Mutating a minibinder against Cas2

The target is the CRISPR-associated endonuclease Cas2 from Nitrosopumilus sp.

Target sequence: MGQVSFFEINLSYKDINQILDDLYSNIEKTNNNKIKNIYKILDTSKDAISSSLSPSSLSQSSLSQSSPPKTSTKIKLRHDQWIKIIECCQSNEYITELLESKINFLKKYKQKAIN

Starting binder sequence: GLEGLLEELEALARRVGDRRVLDAISEVAIFVKRAREAKDNKRAIFRLNLAIDEVRDAIRDLRRRGSREARRMIRILERIIRELERLIRELRRN

Computed backbone of the complex, before any changes:
């Protein structure tokens, strides 16, 4: 029995949106709560409101772009959750290869640190 | 509207010191913001339904408490659900 591992992967906003679209399509078909929970984590983790998340921020923040948009953010999920994402995105070769590459790199890094 | 209801609830939750409800307010605010940013109505509606799920979870937790303050917060949360459902209906018509 292996240890439950968390992998923190830096993903661009564009890549997160592609993943969200594939997850949404799967949720629409399957209503799978595990995939819905992953969706919630991703949707709340990408470029969050840089100011307060209070109700007052819902009315109007500013007339212009308030701050430069983030281009990427770090997503921390269990290994099995990353595998679920890859399964949902199988028809998207770009996302599949990106995530598999990043996960394989992190596995090798963790093995070296343990040894 | 929705913003006013969330402000009313926040004020009450802060006075009571209810972190559970404050967390729910924050989550609802995030999903409503994401719904406004959604590229199409289907995705906006999906996010509004996620907000409703968070509100329903908060109501369920508050019902276990049974206090007068919890009942006040539940009434506001029920109004928030009705407002979120109204927004969903508007998106479906357009």
């Amino acid at each position: 029995m292996g240890q439950v591992s968390f992998f923190e992967i830096n993903l661009s906003y564009k890549d997160i949106n592609q993943i969200l679209d594939d997850l949404y399509s799967n949720i629409e078909k399957t209503n799978n709560n595990k995939i819905k929970n992953i969706y919630k984590i991703l949707d709340t983790s990408k470029d969050a409101i840089s100011s307060s998340l209070s109700p007052s921020s819902l009315s109007q923040s500013s007339l212009s772009q308030s701050s430069p948009p983030k281009t990427s953010t770090k997503i921390k999920l269990r290994h099995d959750q990353w595998i679920k994402i890859i399964e949902c995105c199988q028809s998207n070769e770009y996302i599949t290869e990106l995530l598999e590459s990043k996960i394989n790199f992190l596995k090798k890094y963790k093995q070296k640190a343990i040894n | 509207g929705l913003e006013g209801l969330l402000e009313e609830l926040e004020a009450l939750a802060r006075r009571v010191g209810d972190r559970r409800v404050l967390d729910a307010i924050s989550e609802v605010a995030i999903f409503v913001k994401r719904a406004r940013e959604a590229k199409d109505n289907k995705r906006a509606i999906f996010r509004l339904n996620l907000a409703i799920d968070e509100v329903r979870d908060a109501i369920r937790d508050l019902r276990r408490r049974g206090s007068r303050e919890a009942r006040r917060m539940i009434r506001i949360l029920e109004r928030i659900i009705r407002e979120l459902e109204r927004l969903i209906r508007e998106l479906r018509r357009n």

All structures and outcomes described here are computed predictions, plausible but untested by experiment.

The first mutant changes the binder from E to N at position 27 and R to H at position 34, both in helix 2, and E to D at position 54 in helix 3. E27 has no stable partner, R34 lies against target D43 and K46 and hydrogen-bonds to the D43 backbone, and E54 forms a salt bridge with target K40. The mutant ranks far higher than the start and becomes the baseline. H34 hydrogen-bonds to target D43 and D47, D54 keeps the salt bridge, and N27 grazes target T44. The compact imidazole may suit these acidic neighbors, although its contribution is not isolated.

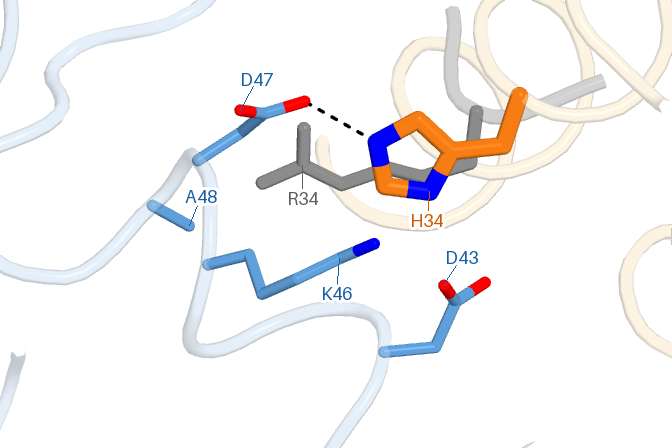
R to H at position 34 near target D43, K46 and D47, with the old side chain gray, the new one orange and target residues blue. Throughout, dashed lines are the polar contacts of just the one model drawn; the text follows the consensus of the predictions, so the two can differ.

Next come E to R at position 7 in helix 1 and A to G at position 51 in helix 3. E7 rests on target P55, while A51 makes no lasting contact. The predicted effect is positive, and both mutations enter the baseline. The binder shifts, but neither new residue engages the target, so the contacts do not explain the gain.

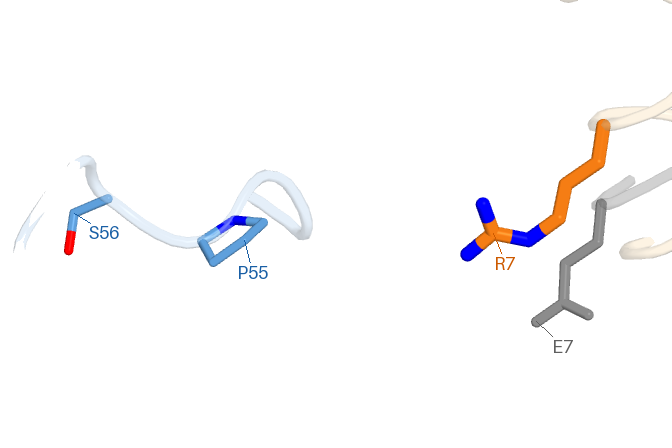
E to R at position 7, with target P55 and S56.

Two aromatic residues then change, F to Y at position 31 in helix 2 and F to K at position 46 in helix 3. F31 contacts target K40 and T44, and F46 sits against target Y24, I27 and Y39. The calculation strongly disfavors the pair, and the baseline stands. No reliable binding arrangement emerges. Placing a charged lysine on a hydrophobic patch is a likely cost, and the added hydroxyl may be another.

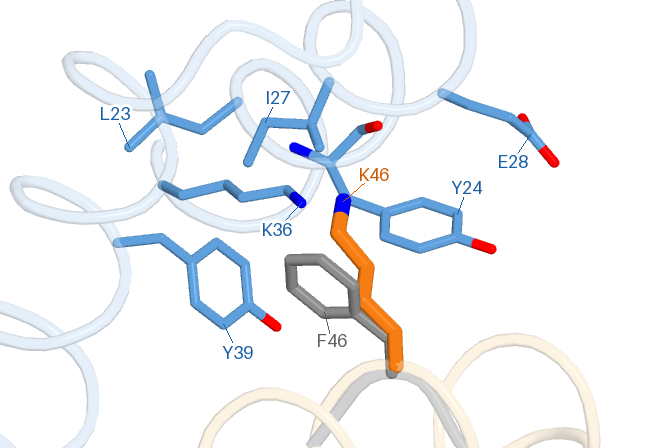
F to K at position 46, laid onto the baseline pose beside target Y24, I27, K36 and Y39.

Another mutant combines I to L at position 30, H to F at position 34 and R to N at position 43. In helix 2, I30 touches target T44 and D47, and H34 engages target D43 and K46. In helix 3, R43 leans on target Y24. This combination ranks far lower. The binder moves, bringing F34 onto target Y13, I16, N17 and L20 and leaving L30 unpaired, while N43 contacts target D21 and Y24. A ring without hydrogen-bonding groups probably cannot hold helix 2 at the acidic site.

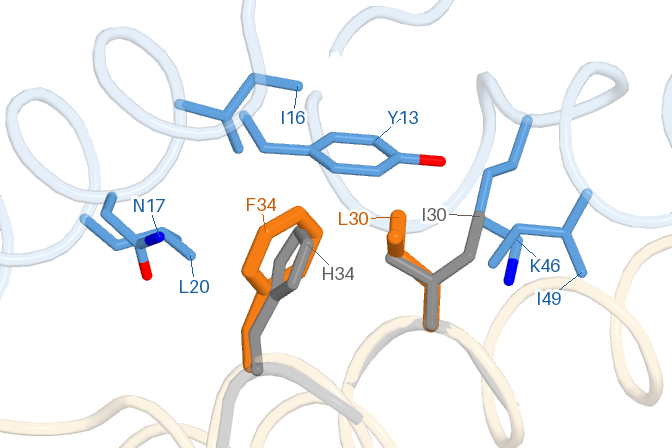
H to F at position 34 and I to L at position 30, with the old binder laid onto the new pose near target Y13, I16, N17 and L20.

Within helix 3, R to M at position 43 is paired with L to Y at position 50. R43 contacts target Y24, and L50 fits against target Y39 and K40. The pair is computed to be highly unfavorable. The model cannot place the binder with confidence, perhaps because tyrosine is too bulky for the leucine's space or because position 43 loses its charge.

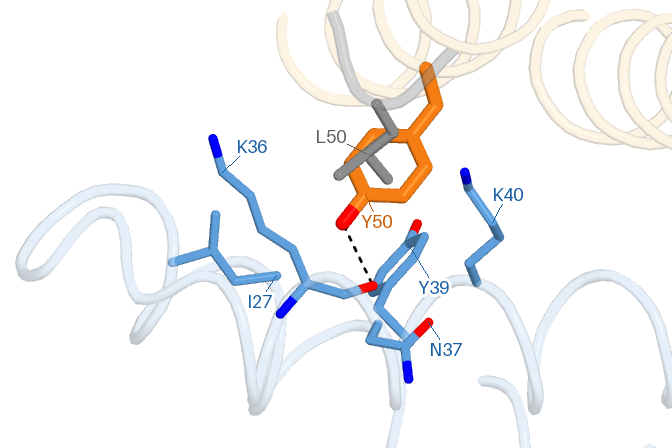
L to Y at position 50, with target K36, Y39 and K40.

F to Y at position 31 returns, now with D to T at position 53 in helix 3. F31 lies on target K40 and T44, and D53 only brushes that lysine. The mutant underperforms in silico by a wide margin. In a shifted pose, Y31 keeps target T44 but loses K40, while T53 remains peripheral. The hydroxyl may be hard to accommodate, though losing an acid near the lysine could also matter.

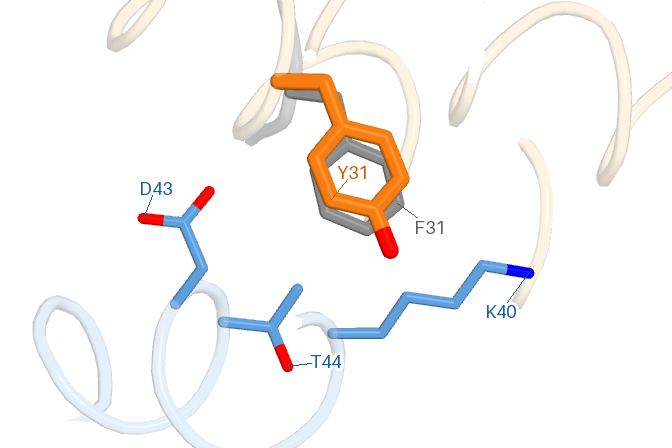
F to Y at position 31, with target K40, D43 and T44.

Two basic residues trade identities through K to R at position 39 and R to K at position 43. K39, in a binder loop, forms a salt bridge with target D21, and R43 rests on target Y24. The ranking is essentially unchanged, so the baseline is kept. R39 disengages, but K43 takes over the salt bridge while staying on the tyrosine, which plausibly balances the loss.

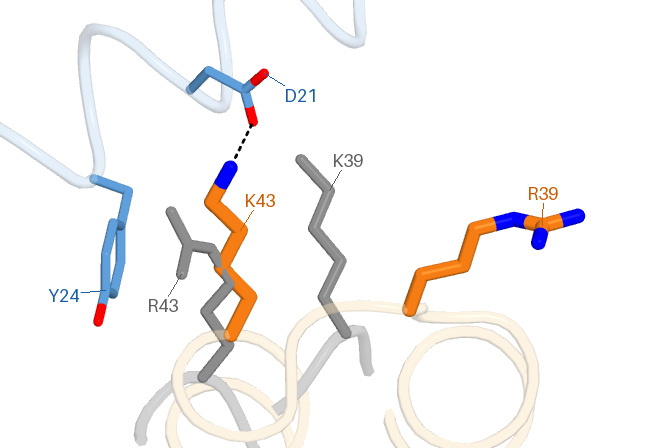
R to K at position 43 and K to R at position 39, with target D21 and Y24.

The following mutant carries H to N at position 34 and R to N at position 47. H34 hydrogen-bonds to target D43, while R47 in helix 3 forms a salt bridge with that aspartate and a hydrogen bond with target Y39. The predicted effect is strongly negative. N34 hydrogen-bonds to target D43 and D47, but N47 scarcely reaches the arginine's partners. The pose changes, and binder K33 loses its salt bridge to target D47. Short, neutral amides seem unable to replace the histidine's packing and the arginine's reach and charge.

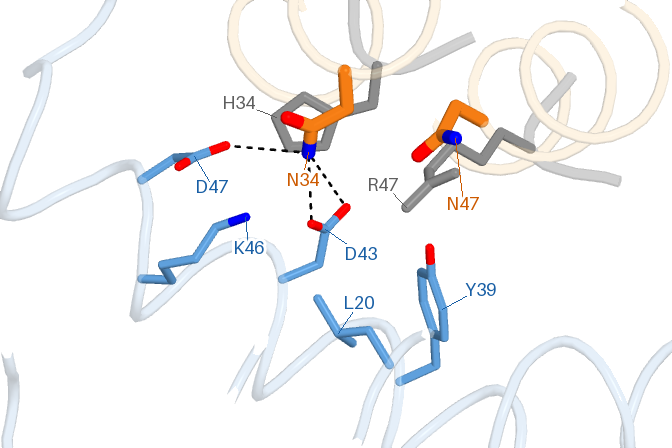
H to N at position 34 and R to N at position 47, with target Y39, D43, K46 and D47.

Helix 2 next receives S to R at position 26 and F to L at position 31. S26 has no regular partner, and F31 contacts target K40 and T44. The calculation favors this mutant, which becomes the baseline. As the binder resettles, R26 hydrogen-bonds to the backbone of target T44 and lies against target A48. L31 stays on the threonine, and binder D54 now packs against target K40. The arginine's length and the leucine's smaller bulk may both improve the fit.

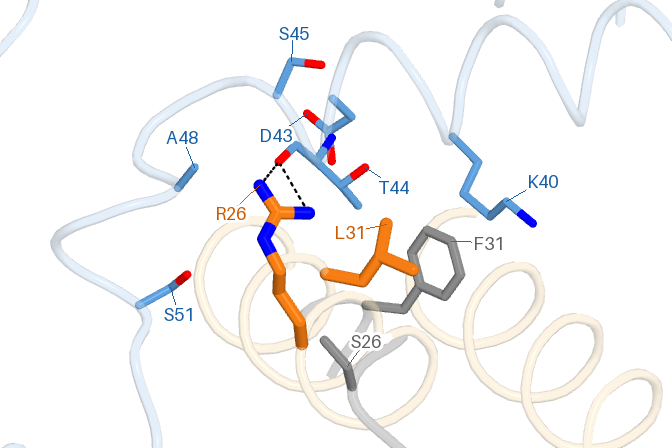
F to L at position 31 and S to R at position 26, with target K40, T44 and A48.

Three mutations follow: E to N at position 10 in helix 1, L to A at position 31 and K to M at position 39. E10 skims target L53, S54 and P55, L31 sits on target T44, and K39 now has no steady partner. The result ranks far below the baseline. Contacts at positions 10 and 39 stay as they were, but A31 loses target T44, as do binder R26 and N27. Alanine is probably too small to support this part of helix 2.

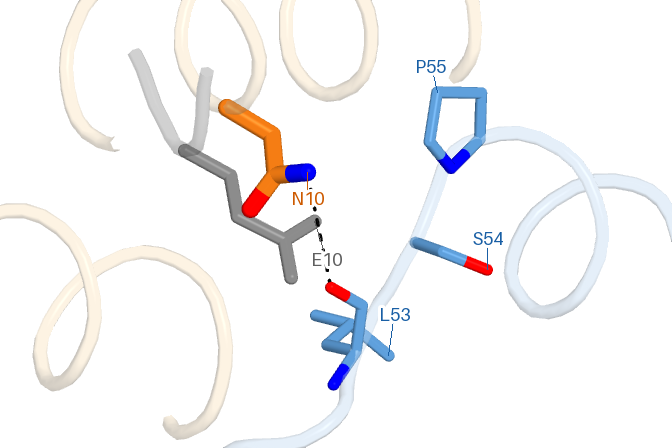
E to N at position 10, with target L53, S54 and P55.

L to V at position 6 in helix 1 and A to K at position 29 in helix 2 alter residues that only graze target L53. The predicted effect is neutral, and neither is retained. V6 loses contact while K29 reaches target I49, suggesting that these edge contacts contribute little or offset each other.

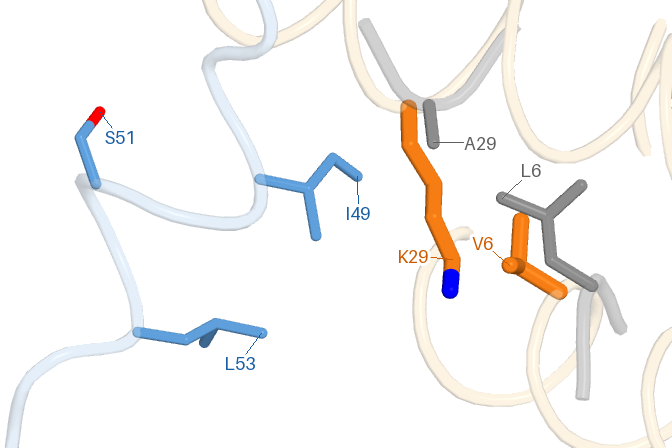
A to K at position 29 and L to V at position 6, with target I49, S51 and L53.

L to F at position 31 is then combined with H to K at position 34. L31 touches target T44, and H34 hydrogen-bonds to target D43 and D47 while resting against K46. The pair is strongly disfavored by the calculation. In an altered pose, F31 contacts target K40, D43 and T44. K34 forms a salt bridge with target D43 but loses the histidine's hydrogen bonds and approaches target K46. Repulsion between the lysines may contribute, as may the return of the larger ring.

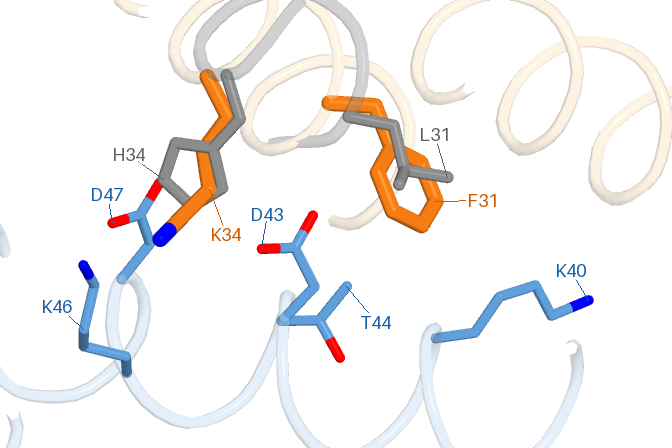
H to K at position 34 and L to F at position 31, with target K40, D43, T44, K46 and D47.

In helix 3, R to Y at position 43 accompanies F to W at position 46. Both original residues touch target Y24, and F46 also meets target I27, K36 and Y39. This mutant ranks much lower. W46 keeps the same partners and Y43 adds hydrogen bonds to target D21, Y24 and Y39, although binder H34 slips off target K46. The contacts do not readily explain so large a drop.

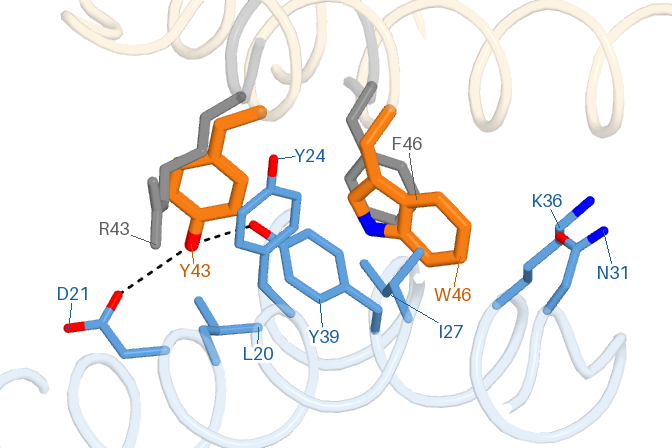
F to W at position 46 and R to Y at position 43, with target D21, Y24, I27, K36 and Y39.

The next pair is N to V at position 27 and H to L at position 34. N27 lies against target T44, and H34 bridges target D43 and D47. These mutations are computed to be very unfavorable. The binder shifts, V27 meets target K40, and L34 touches target D43 without hydrogen bonding. Binder R26 and R47 also lose hydrogen bonds. Nonpolar side chains likely cover this polar surface without compensating for the water they displace.

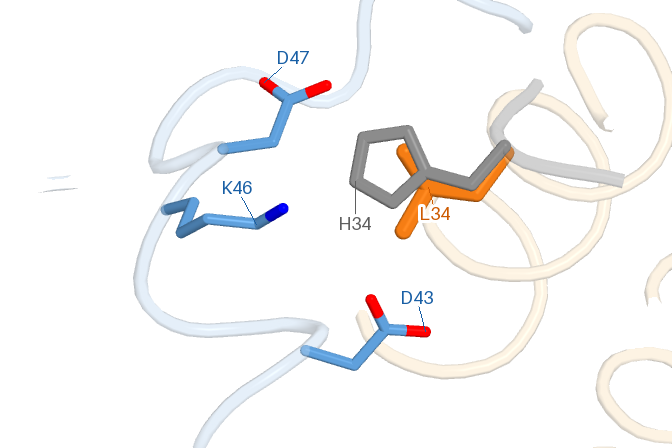
H to L at position 34, with target D43, K46 and D47.

Also in helix 2, L to Y at position 31 is tried with K to R at position 33. L31 contacts target T44, and K33 pairs with target D47. In silico, the mutant greatly underperforms. R33 keeps the salt bridge and adds a hydrogen bond to target S50, and Y31 stays on the threonine, but binder H34 and D54 lose their packing against target K46 and K40, respectively. Tyrosine may disturb the neighboring fit, consistent with the earlier Y31 mutants.

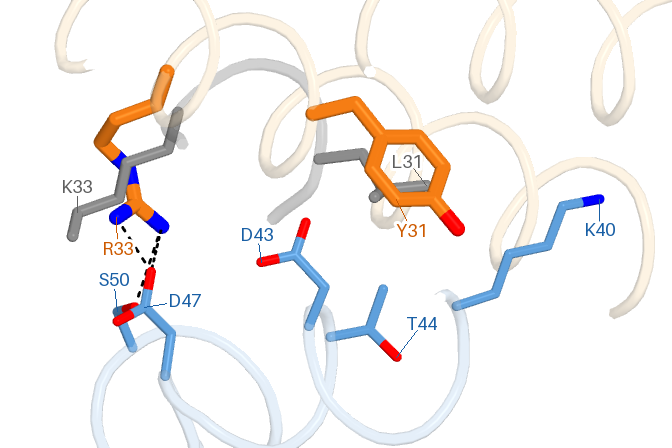
L to Y at position 31 and K to R at position 33, with target K40, T44, D47 and S50.

E to D at position 10 comes with R to F at position 47. E10 lightly touches target L53, S54 and P55, whereas R47 links target Y39 and D43. The predicted effect is negative. D10 falls out of contact, and F47 rests on target Y39 without the arginine's hydrogen bond or salt bridge. Aromatic packing appears to be an incomplete substitute for those interactions.

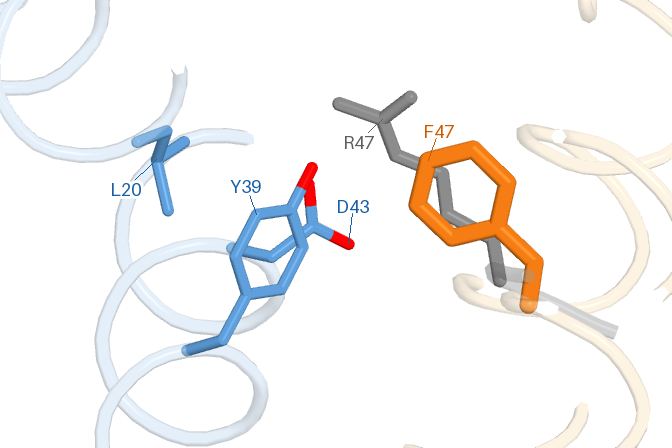
R to F at position 47, with target L20, Y39 and D43.

A triple mutant introduces I to V at position 25 and L to N at position 31 in helix 2, with L to Y at position 50. I25 brushes target L53, L31 contacts target T44, and L50 lies on target Y39 and K40. It ranks far lower, and no dependable pose is found. The same happens with the earlier Y50 mutant, which suggests crowding there, though a polar residue at position 31 may add to the cost.

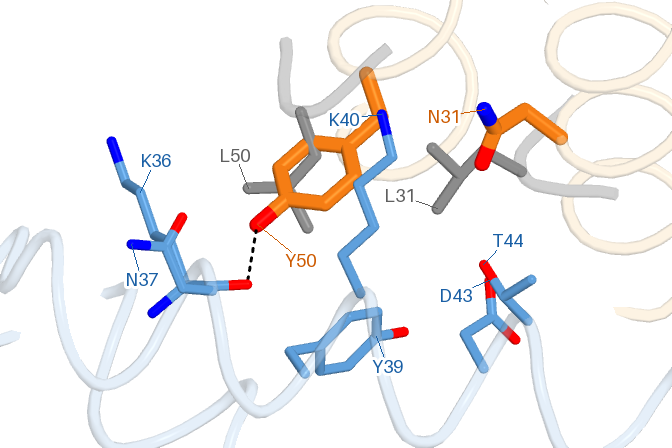
L to Y at position 50 and L to N at position 31, with target Y39, K40, D43 and T44.

E to Y at position 10 is paired with F to L at position 46. E10 skirts target L53, S54 and P55, and F46 occupies the patch formed by target Y24, I27, K36 and Y39. The mutant ranks about level with the baseline and is not adopted. Y10 settles against target L53, P55 and L58, while L46 keeps the patch except for K36. Leucine may be an adequate hydrophobic substitute, or the tyrosine may offset a loss.

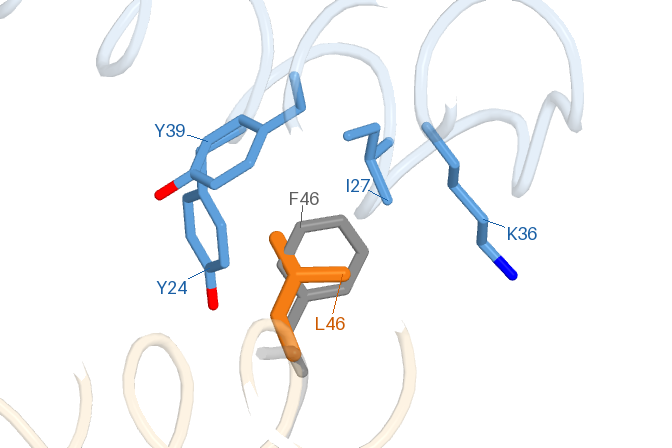
F to L at position 46, with target Y24, I27, K36 and Y39.

The best design is the ninth mutant, which has accumulated R7, R26, N27, L31, H34, G51 and D54. It ranks far higher than the start, and its interface is predicted with confidence.

Final binder sequence: GLEGLLRELEALARRVGDRRVLDAIRNVAILVKHAREAKDNKRAIFRLNLGIDDVRDAIRDLRRRGSREARRMIRILERIIRELERLIRELRRN

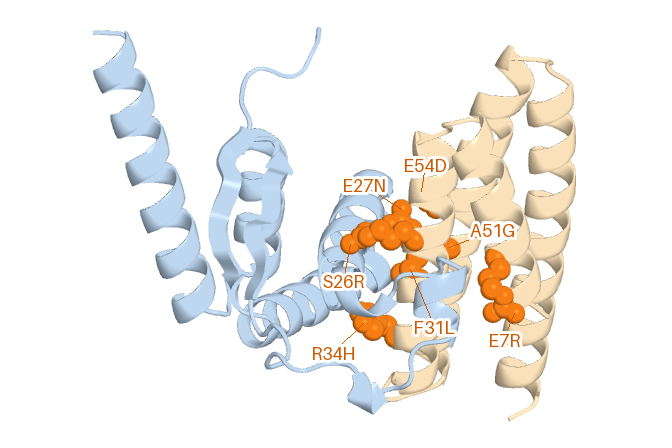
The final complex, with the target pale blue, the binder pale orange and side chains that differ from the start as orange spheres.

The predictions favor a binder that meets this target with helices 2 and 3. On helix 2, they favor histidine at position 34 for hydrogen bonding to target D43 and D47, with a basic residue beside it at position 33. Binder R26, N27, I30 and L31 gather around target T44, where a medium-sized nonpolar residue appears to suit position 31. On helix 3, the preferred pattern is phenylalanine or possibly leucine at position 46 against target Y24, I27 and Y39, arginine at 47 linking target Y39 and D43, and leucine at 50. Charged residues complete the interface: binder K42 pairs with target E28, arginine or lysine at 43 lies on target Y24, and an acid at 54 pairs with target K40.

The calculation disfavors mutants that replace binder H34 or R47, put tyrosine at position 31 or 50, put alanine or asparagine at 31, remove the charge at 43, or put lysine or tryptophan at 46. Because every mutant carries several mutations, these preferences remain inferences from combinations.